# Antibody substitutions at a charged helical site on a Rap1a domain protein

A surface rich in arginine and carboxylates poses an awkward chemical problem: a binder must replace the water it strips from these groups, yet a charge that suits one neighbour may repel the next. This mostly helical site, on a Rap1a immunity protein domain-containing protein from Rhodocyclales, mixes both kinds of charge with leucines and tyrosines. The binder is an antibody Fv. All structures and outcomes here are computed, and none has been measured at the bench.

Target sequence: MKFLVLIVALFAVPAHAYSGKELREDCLAAEGAFAASAASPNAYQSPRGARCLGYLEGFVDGYAVSDHLAESVGVTLNAFCLPKSADLSYRLVRSVLAYLDRQPPNPESSTATLVAAALSRTFPCAEPLEPRR

Starting Fv: VH: EVQLQESGPSLVKPSQTLSLTCSVTGDSITNLSLSWIRKFPGNKLEYMGYIRYTGATFYHPSLKSRISITRDTSKNQYYLQLNSVTTEDTATYYCARNGLDYWGQGTSVTVSS VL: DIVLTQSPATLSVTPGDSVSLSCRASQSVGQVLHWYQQKSHESPRLLIKYASERVSGIPSRFSGSGSGTDFTLSINSVETEDFGMYFCQQDALRPLTFGGGTKLEIK

Antibody residues are marked HC (heavy chain) or LC (light chain) and numbered sequentially along each chain, rather than by an antibody scheme.

In the starting complex, target R102 forms a salt bridge with LC D91 and hydrogen bonds with LC H34, LC Y36, LC Q89 and the backbone of HC G99. CDR-L1 and CDR-L2 meet target R121, while CDR-H2 lies across target E25, L28 and E31. Each design is built from the running best, initially the starting Fv, and compared with it.

## LC L93I

LC L93I, in CDR-L3, leaves predicted affinity about the same. The leucine only grazes target Y90, and the isoleucine finds no lasting partner, so there seems to be little at stake in the exchange. The substitution is not kept.

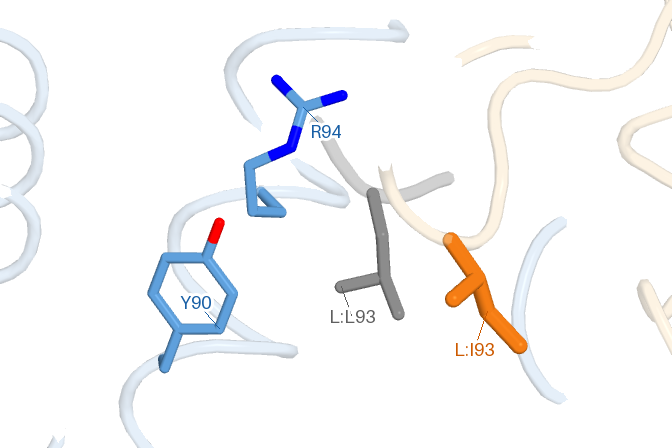
LC L93I near target Y90 and R94, with the old side chain gray, the new one orange and target residues blue. In every panel, a dashed line is a polar contact in that particular model; the discussion ignores those that don't recur across predictions.

## LC L96K

With LC L96K, also in CDR-L3, the design ranks worse. A leucine that brushes target R94 becomes a lysine that forms a salt bridge with target D101, and HC N98 gains a hydrogen bond to the same aspartate. However, the negative charge of LC D91 now lies near target D101, HC Y50 loses its hydrogen bond to target E31, and LC Q31 no longer rests against target R121. These costs, plus that of desolvating lysine, may outweigh the new ion pair. Leucine stays.

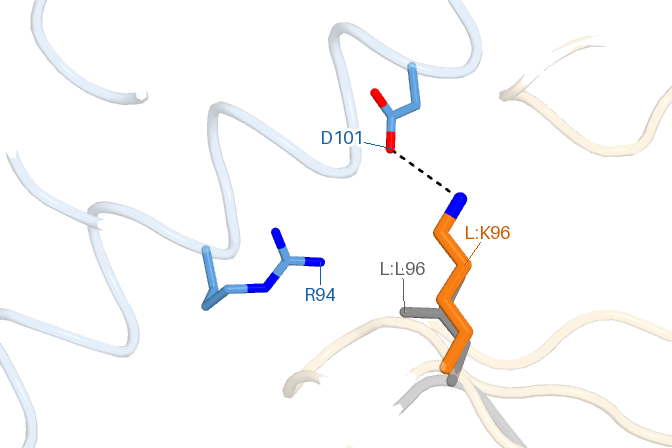
LC L96K with target R94 and D101.

## HC G99D

HC G99D, in CDR-H3, makes predicted binding weaker. Aspartate keeps the glycine's backbone hydrogen bond to target R102 and adds packing against it, while HC Y50 loses its bond to target E31. Although an arginine is close, no salt bridge forms. The position may have little room for a side chain, and glycine is retained.

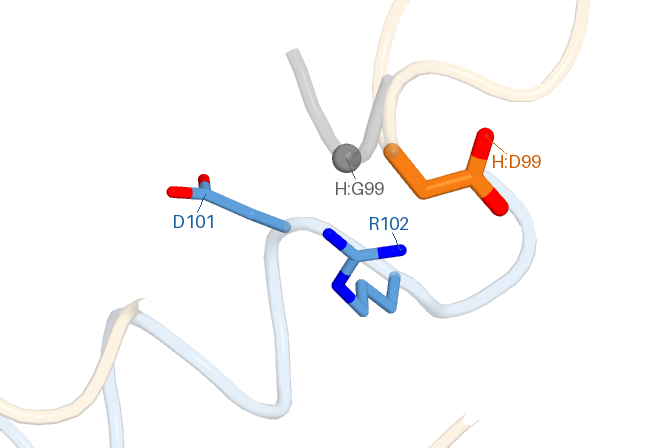
HC G99D with target D101 and R102.

## LC E53Y

Predicted affinity falls sharply with LC E53Y, in CDR-L2. The glutamate forms a salt bridge with target R121, which neutral tyrosine cannot reproduce. The variant cannot be placed reliably on the target, so blaming the lost ion pair is an inference from the old contacts alone. The starting Fv remains the running best.

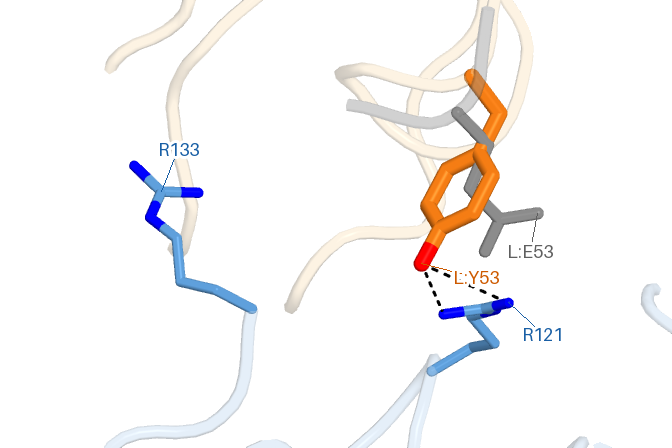
LC E53Y with target R121 and R133.

## HC R52Y

The design with HC R52Y, in CDR-H2, is predicted to bind better. The arginine lies against target L28 and forms salt bridges with target E31 and D101, but also sits near the positive target R94. Tyrosine keeps the leucine contact and gives up both the bridges and the repulsion, while HC T54 settles against target E25. A neutral ring plausibly covers this patch of mixed charge at a lower desolvation cost. This design becomes the running best.

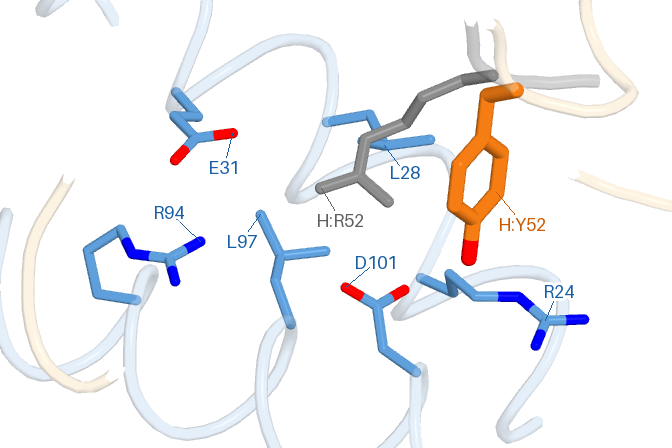
HC R52Y among target R24, L28, E31, R94, L97 and D101.

## LC G30V, LC Y50E and LC L96Q

Together, LC G30V, LC Y50E and LC L96Q rank far worse. Beforehand, LC G30 in CDR-L1 and LC L96 make only glancing contacts. LC Y50 in CDR-L2, by contrast, hydrogen bonds to the backbone of target A98 and Y99 and nestles against target Y99, R102 and R121. Losing that ring is a likely cause, but the variant's placement is uncertain and no substitution is isolated. None is kept.

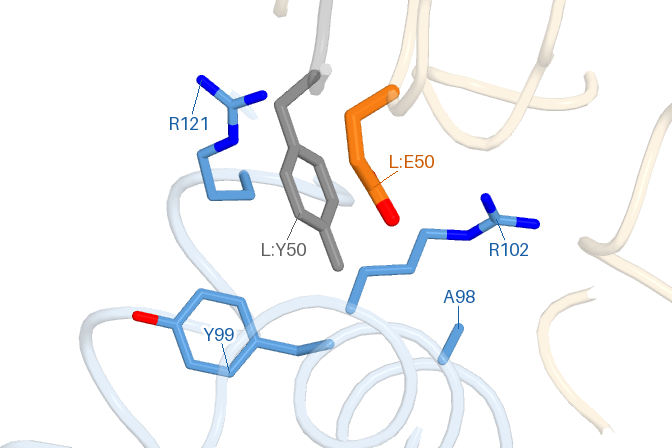
LC Y50E with target A98, Y99, R102 and R121.

## LC L96F

Predicted binding is essentially unchanged by LC L96F. Phenylalanine presses against target R94, which leucine hardly reaches. Meanwhile, packing is lost between LC R94 and target R94 and between HC T54 and target E25, perhaps cancelling the gain. The running best still carries only HC R52Y.

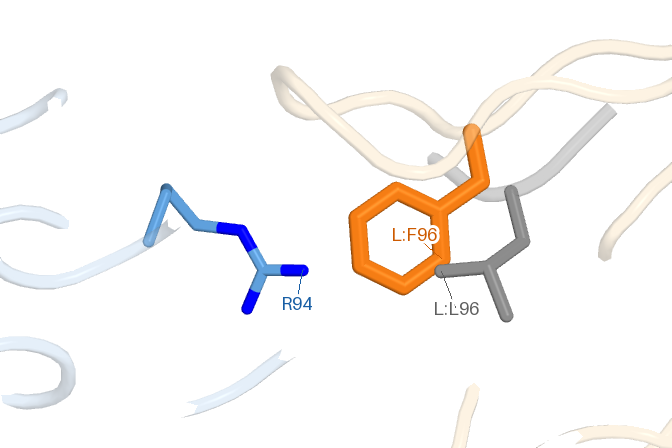
LC L96F with target R94.

## HC Y53W, HC G99L and LC A92R

Combining HC Y53W, HC G99L and LC A92R gives much weaker predicted binding. In the running best, HC Y53 in CDR-H2 rests on target R24 and E25 and hydrogen bonds to the latter, HC G99 bonds to target R102, and LC A92 in CDR-L3 skims target R94. Added bulk or repulsion between arginines could be responsible, but no dependable bound structure emerges to separate these ideas. All three substitutions are dropped.

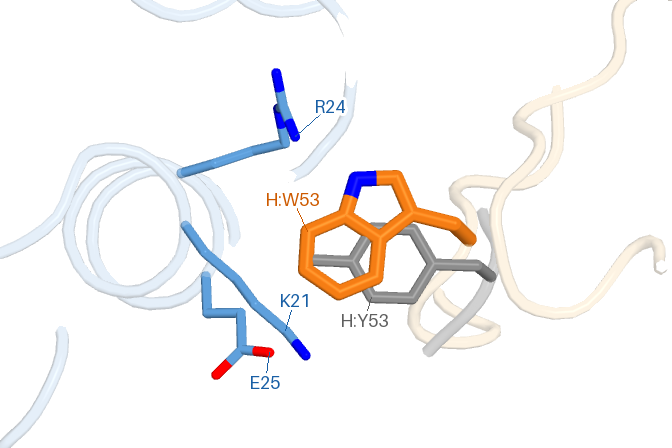
HC Y53W with target K21, R24 and E25.

## LC R94Y

With LC R94Y, in CDR-L3, predicted affinity falls. In the running best, this arginine contacts target E31 and R94, forming a salt bridge with the first while facing the like charge of the second. Tyrosine makes only faint contact with these residues and target Y90. New contacts from HC F58 to target E31 and A35, and from LC K49 to the backbone of target R102, do not compensate. Removing repulsion apparently is not enough when the replacement fits loosely. The substitution is set aside.

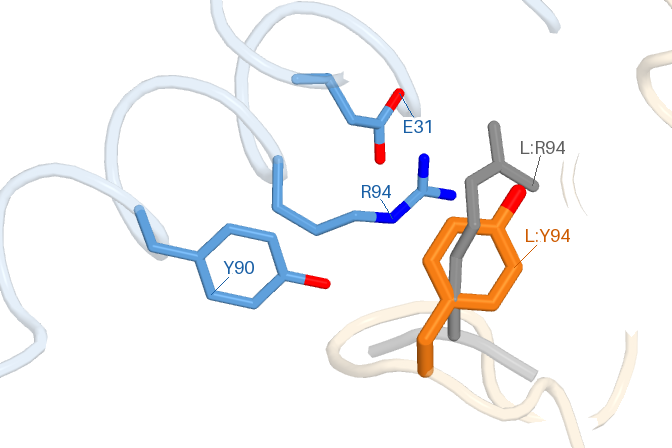
LC R94Y with target E31, Y90 and R94.

## HC Y50W, HC G99F and LC Y50T

The design carrying HC Y50W, HC G99F and LC Y50T is predicted to bind far worse. HC Y50 in CDR-H2 has only marginal contact with target L28 and E31 at this stage, whereas HC G99 and LC Y50 both engage target R102. Crowding that arginine while removing a ring that covers it could explain the result, though the new contacts cannot be modelled with confidence. The running best is unchanged.

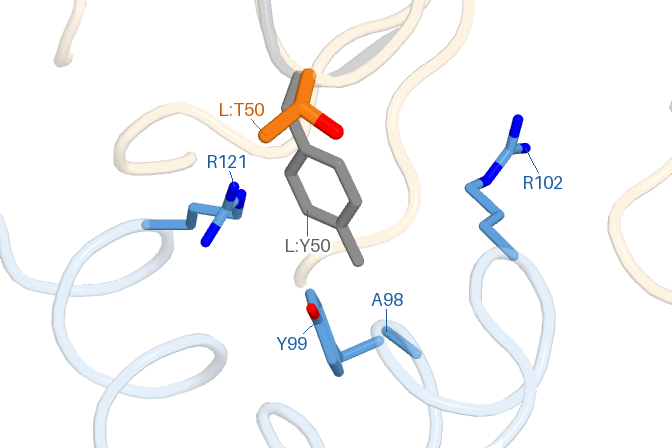
LC Y50T, with the variant laid onto the earlier design's pose, beside target A98, Y99, R102 and R121.

## HC N98I, LC V32T and LC Y50L

HC N98I, LC V32T and LC Y50L rank worse as a set. Isoleucine in CDR-H3 meets target D101 more fully than asparagine does, and threonine in CDR-L1 preserves the valine's packing against target T122. LC L50 still reaches target R121 but lacks the tyrosine's hydrogen bonds to the target backbone and its packing with target Y99 and R102. That is the clearest loss, although its effect is not isolated. None of the three is carried forward.

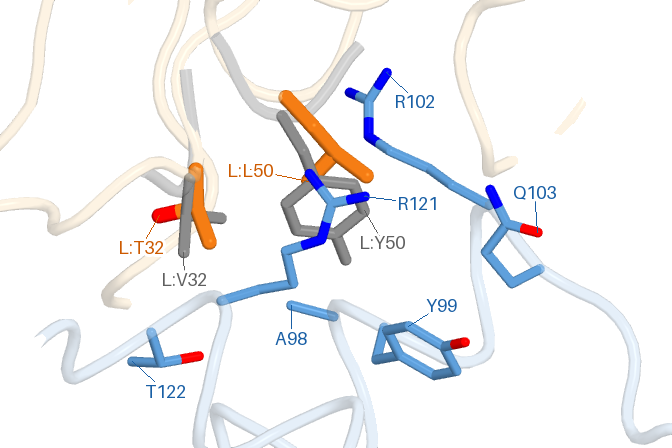
LC Y50L and LC V32T with target A98, Y99, R102, Q103, R121 and T122.

## HC G99R, LC Y50P and LC A92F

Predicted affinity falls steeply with HC G99R, LC Y50P and LC A92F. The antibody shifts on the target. LC F92 gains broad contact with target R91, R94, T122 and F123, but HC R99 lies against target D101 without the backbone bond to target R102, and LC P50 retains only packing with target R102. HC Y53 and HC T54 also let go of target E25. New contact in one loop seems unable to repay disruption across the others, and the design is discarded.

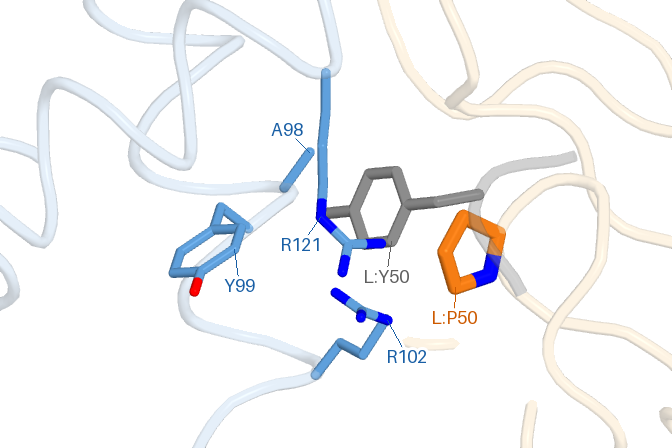
LC Y50P with target A98, Y99, R102 and R121.

## LC Q31G, LC R94L and LC L96F

Predicted binding is stronger with LC Q31G, LC R94L and LC L96F. In CDR-L1, glycine gives up the glutamine's packing against target R121 and P124, and the backbone-to-backbone hydrogen bond moves from target R121 to T122. LC L94 loses the salt bridge with target E31 but still lies against it, sheds the repulsion from target R94, and bonds through its backbone to target Y90. LC F96 leans on target R94.

Elsewhere, HC A56 meets target L28 and the LC S28 backbone bonds to target R91, while LC Y36 loses its bond to target R102. Since LC L96F alone makes little difference, the gain probably needs at least one of its companions. All three pass into the new running best.

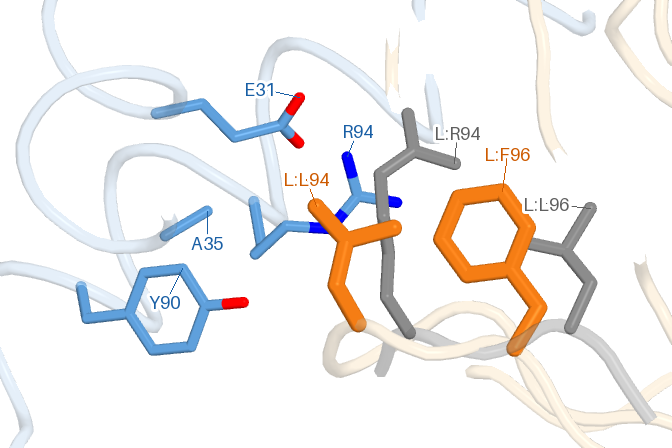
LC R94L and LC L96F with target E31, A35, Y90 and R94.

## HC G99W

HC G99W ranks far worse. Tryptophan keeps the backbone bond to target R102, adds a hydrogen bond to the backbone of target D101, and lies against target R102 and Q103. HC Y52 loses a hydrogen bond to target R24, but the contacts alone do not explain so large a fall. As with aspartate, crowding or strain in a loop suited to glycine is plausible. Glycine stays.

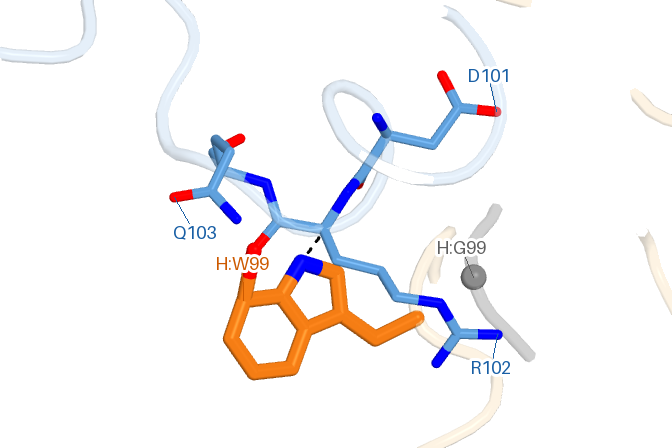
HC G99W with target D101, R102 and Q103.

## LC V55L

LC V55L, in CDR-L2, ranks about level with the running best. Neither valine nor leucine makes persistent contact with the target, which fits the indifferent result. The substitution is not adopted.

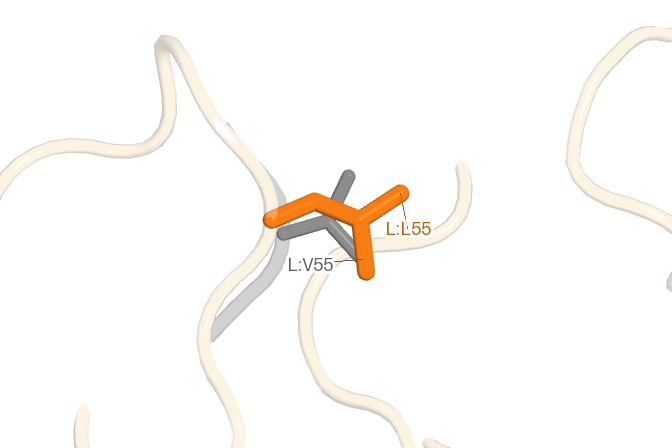
LC V55L, with no target residue close enough to be drawn.

## The resulting Fv and what the target wants

The best design overall carries HC R52Y, LC Q31G, LC R94L and LC L96F. It ranks far better than the start, and its interface is predicted with confidence.

Final Fv: VH: EVQLQESGPSLVKPSQTLSLTCSVTGDSITNLSLSWIRKFPGNKLEYMGYIYYTGATFYHPSLKSRISITRDTSKNQYYLQLNSVTTEDTATYYCARNGLDYWGQGTSVTVSS VL: DIVLTQSPATLSVTPGDSVSLSCRASQSVGGVLHWYQQKSHESPRLLIKYASERVSGIPSRFSGSGSGTDFTLSINSVETEDFGMYFCQQDALLPFTFGGGTKLEIK

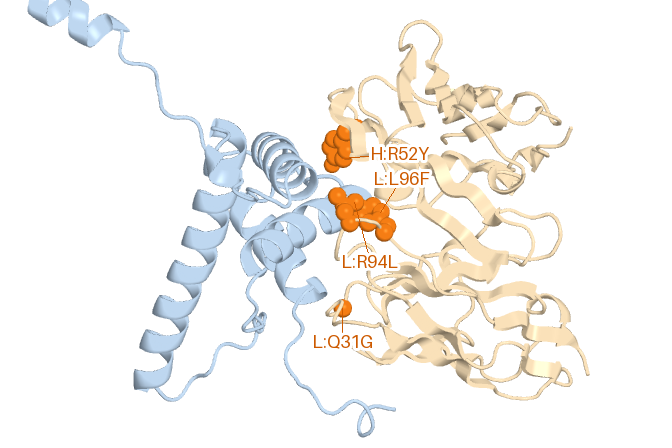
The whole final complex, with the target pale blue, the binder pale orange and side chains that differ from the start as orange spheres.

The predictions favor a binder that surrounds target R102 with a carboxylate at LC D91, hydrogen-bonding partners at LC H34 and LC Q89, and the bare backbone of HC G99. Next to these, they favor tyrosine at LC 50, supplying both a ring and a hydroxyl, and glutamate at LC 53 to pair with target R121.

Where opposite charges crowd together around target E31, R94 and D101, close-fitting neutral side chains are favored. In the final complex, HC Y52 covers target L28 and hydrogen bonds to target R24 and D101, flanked by HC Y50 at target E31 and HC Y53 at target E25. LC L94 and LC F96 add nonpolar packing, though their benefit appears only as a set with LC G31.

The predictions argue against adding a side chain at HC 99, placing lysine at LC 96 or tyrosine at LC 53 or LC 94, and, on the evidence of combined substitutions only, replacing LC Y50. An extra salt bridge or a larger contact surface does not by itself raise predicted affinity at this site.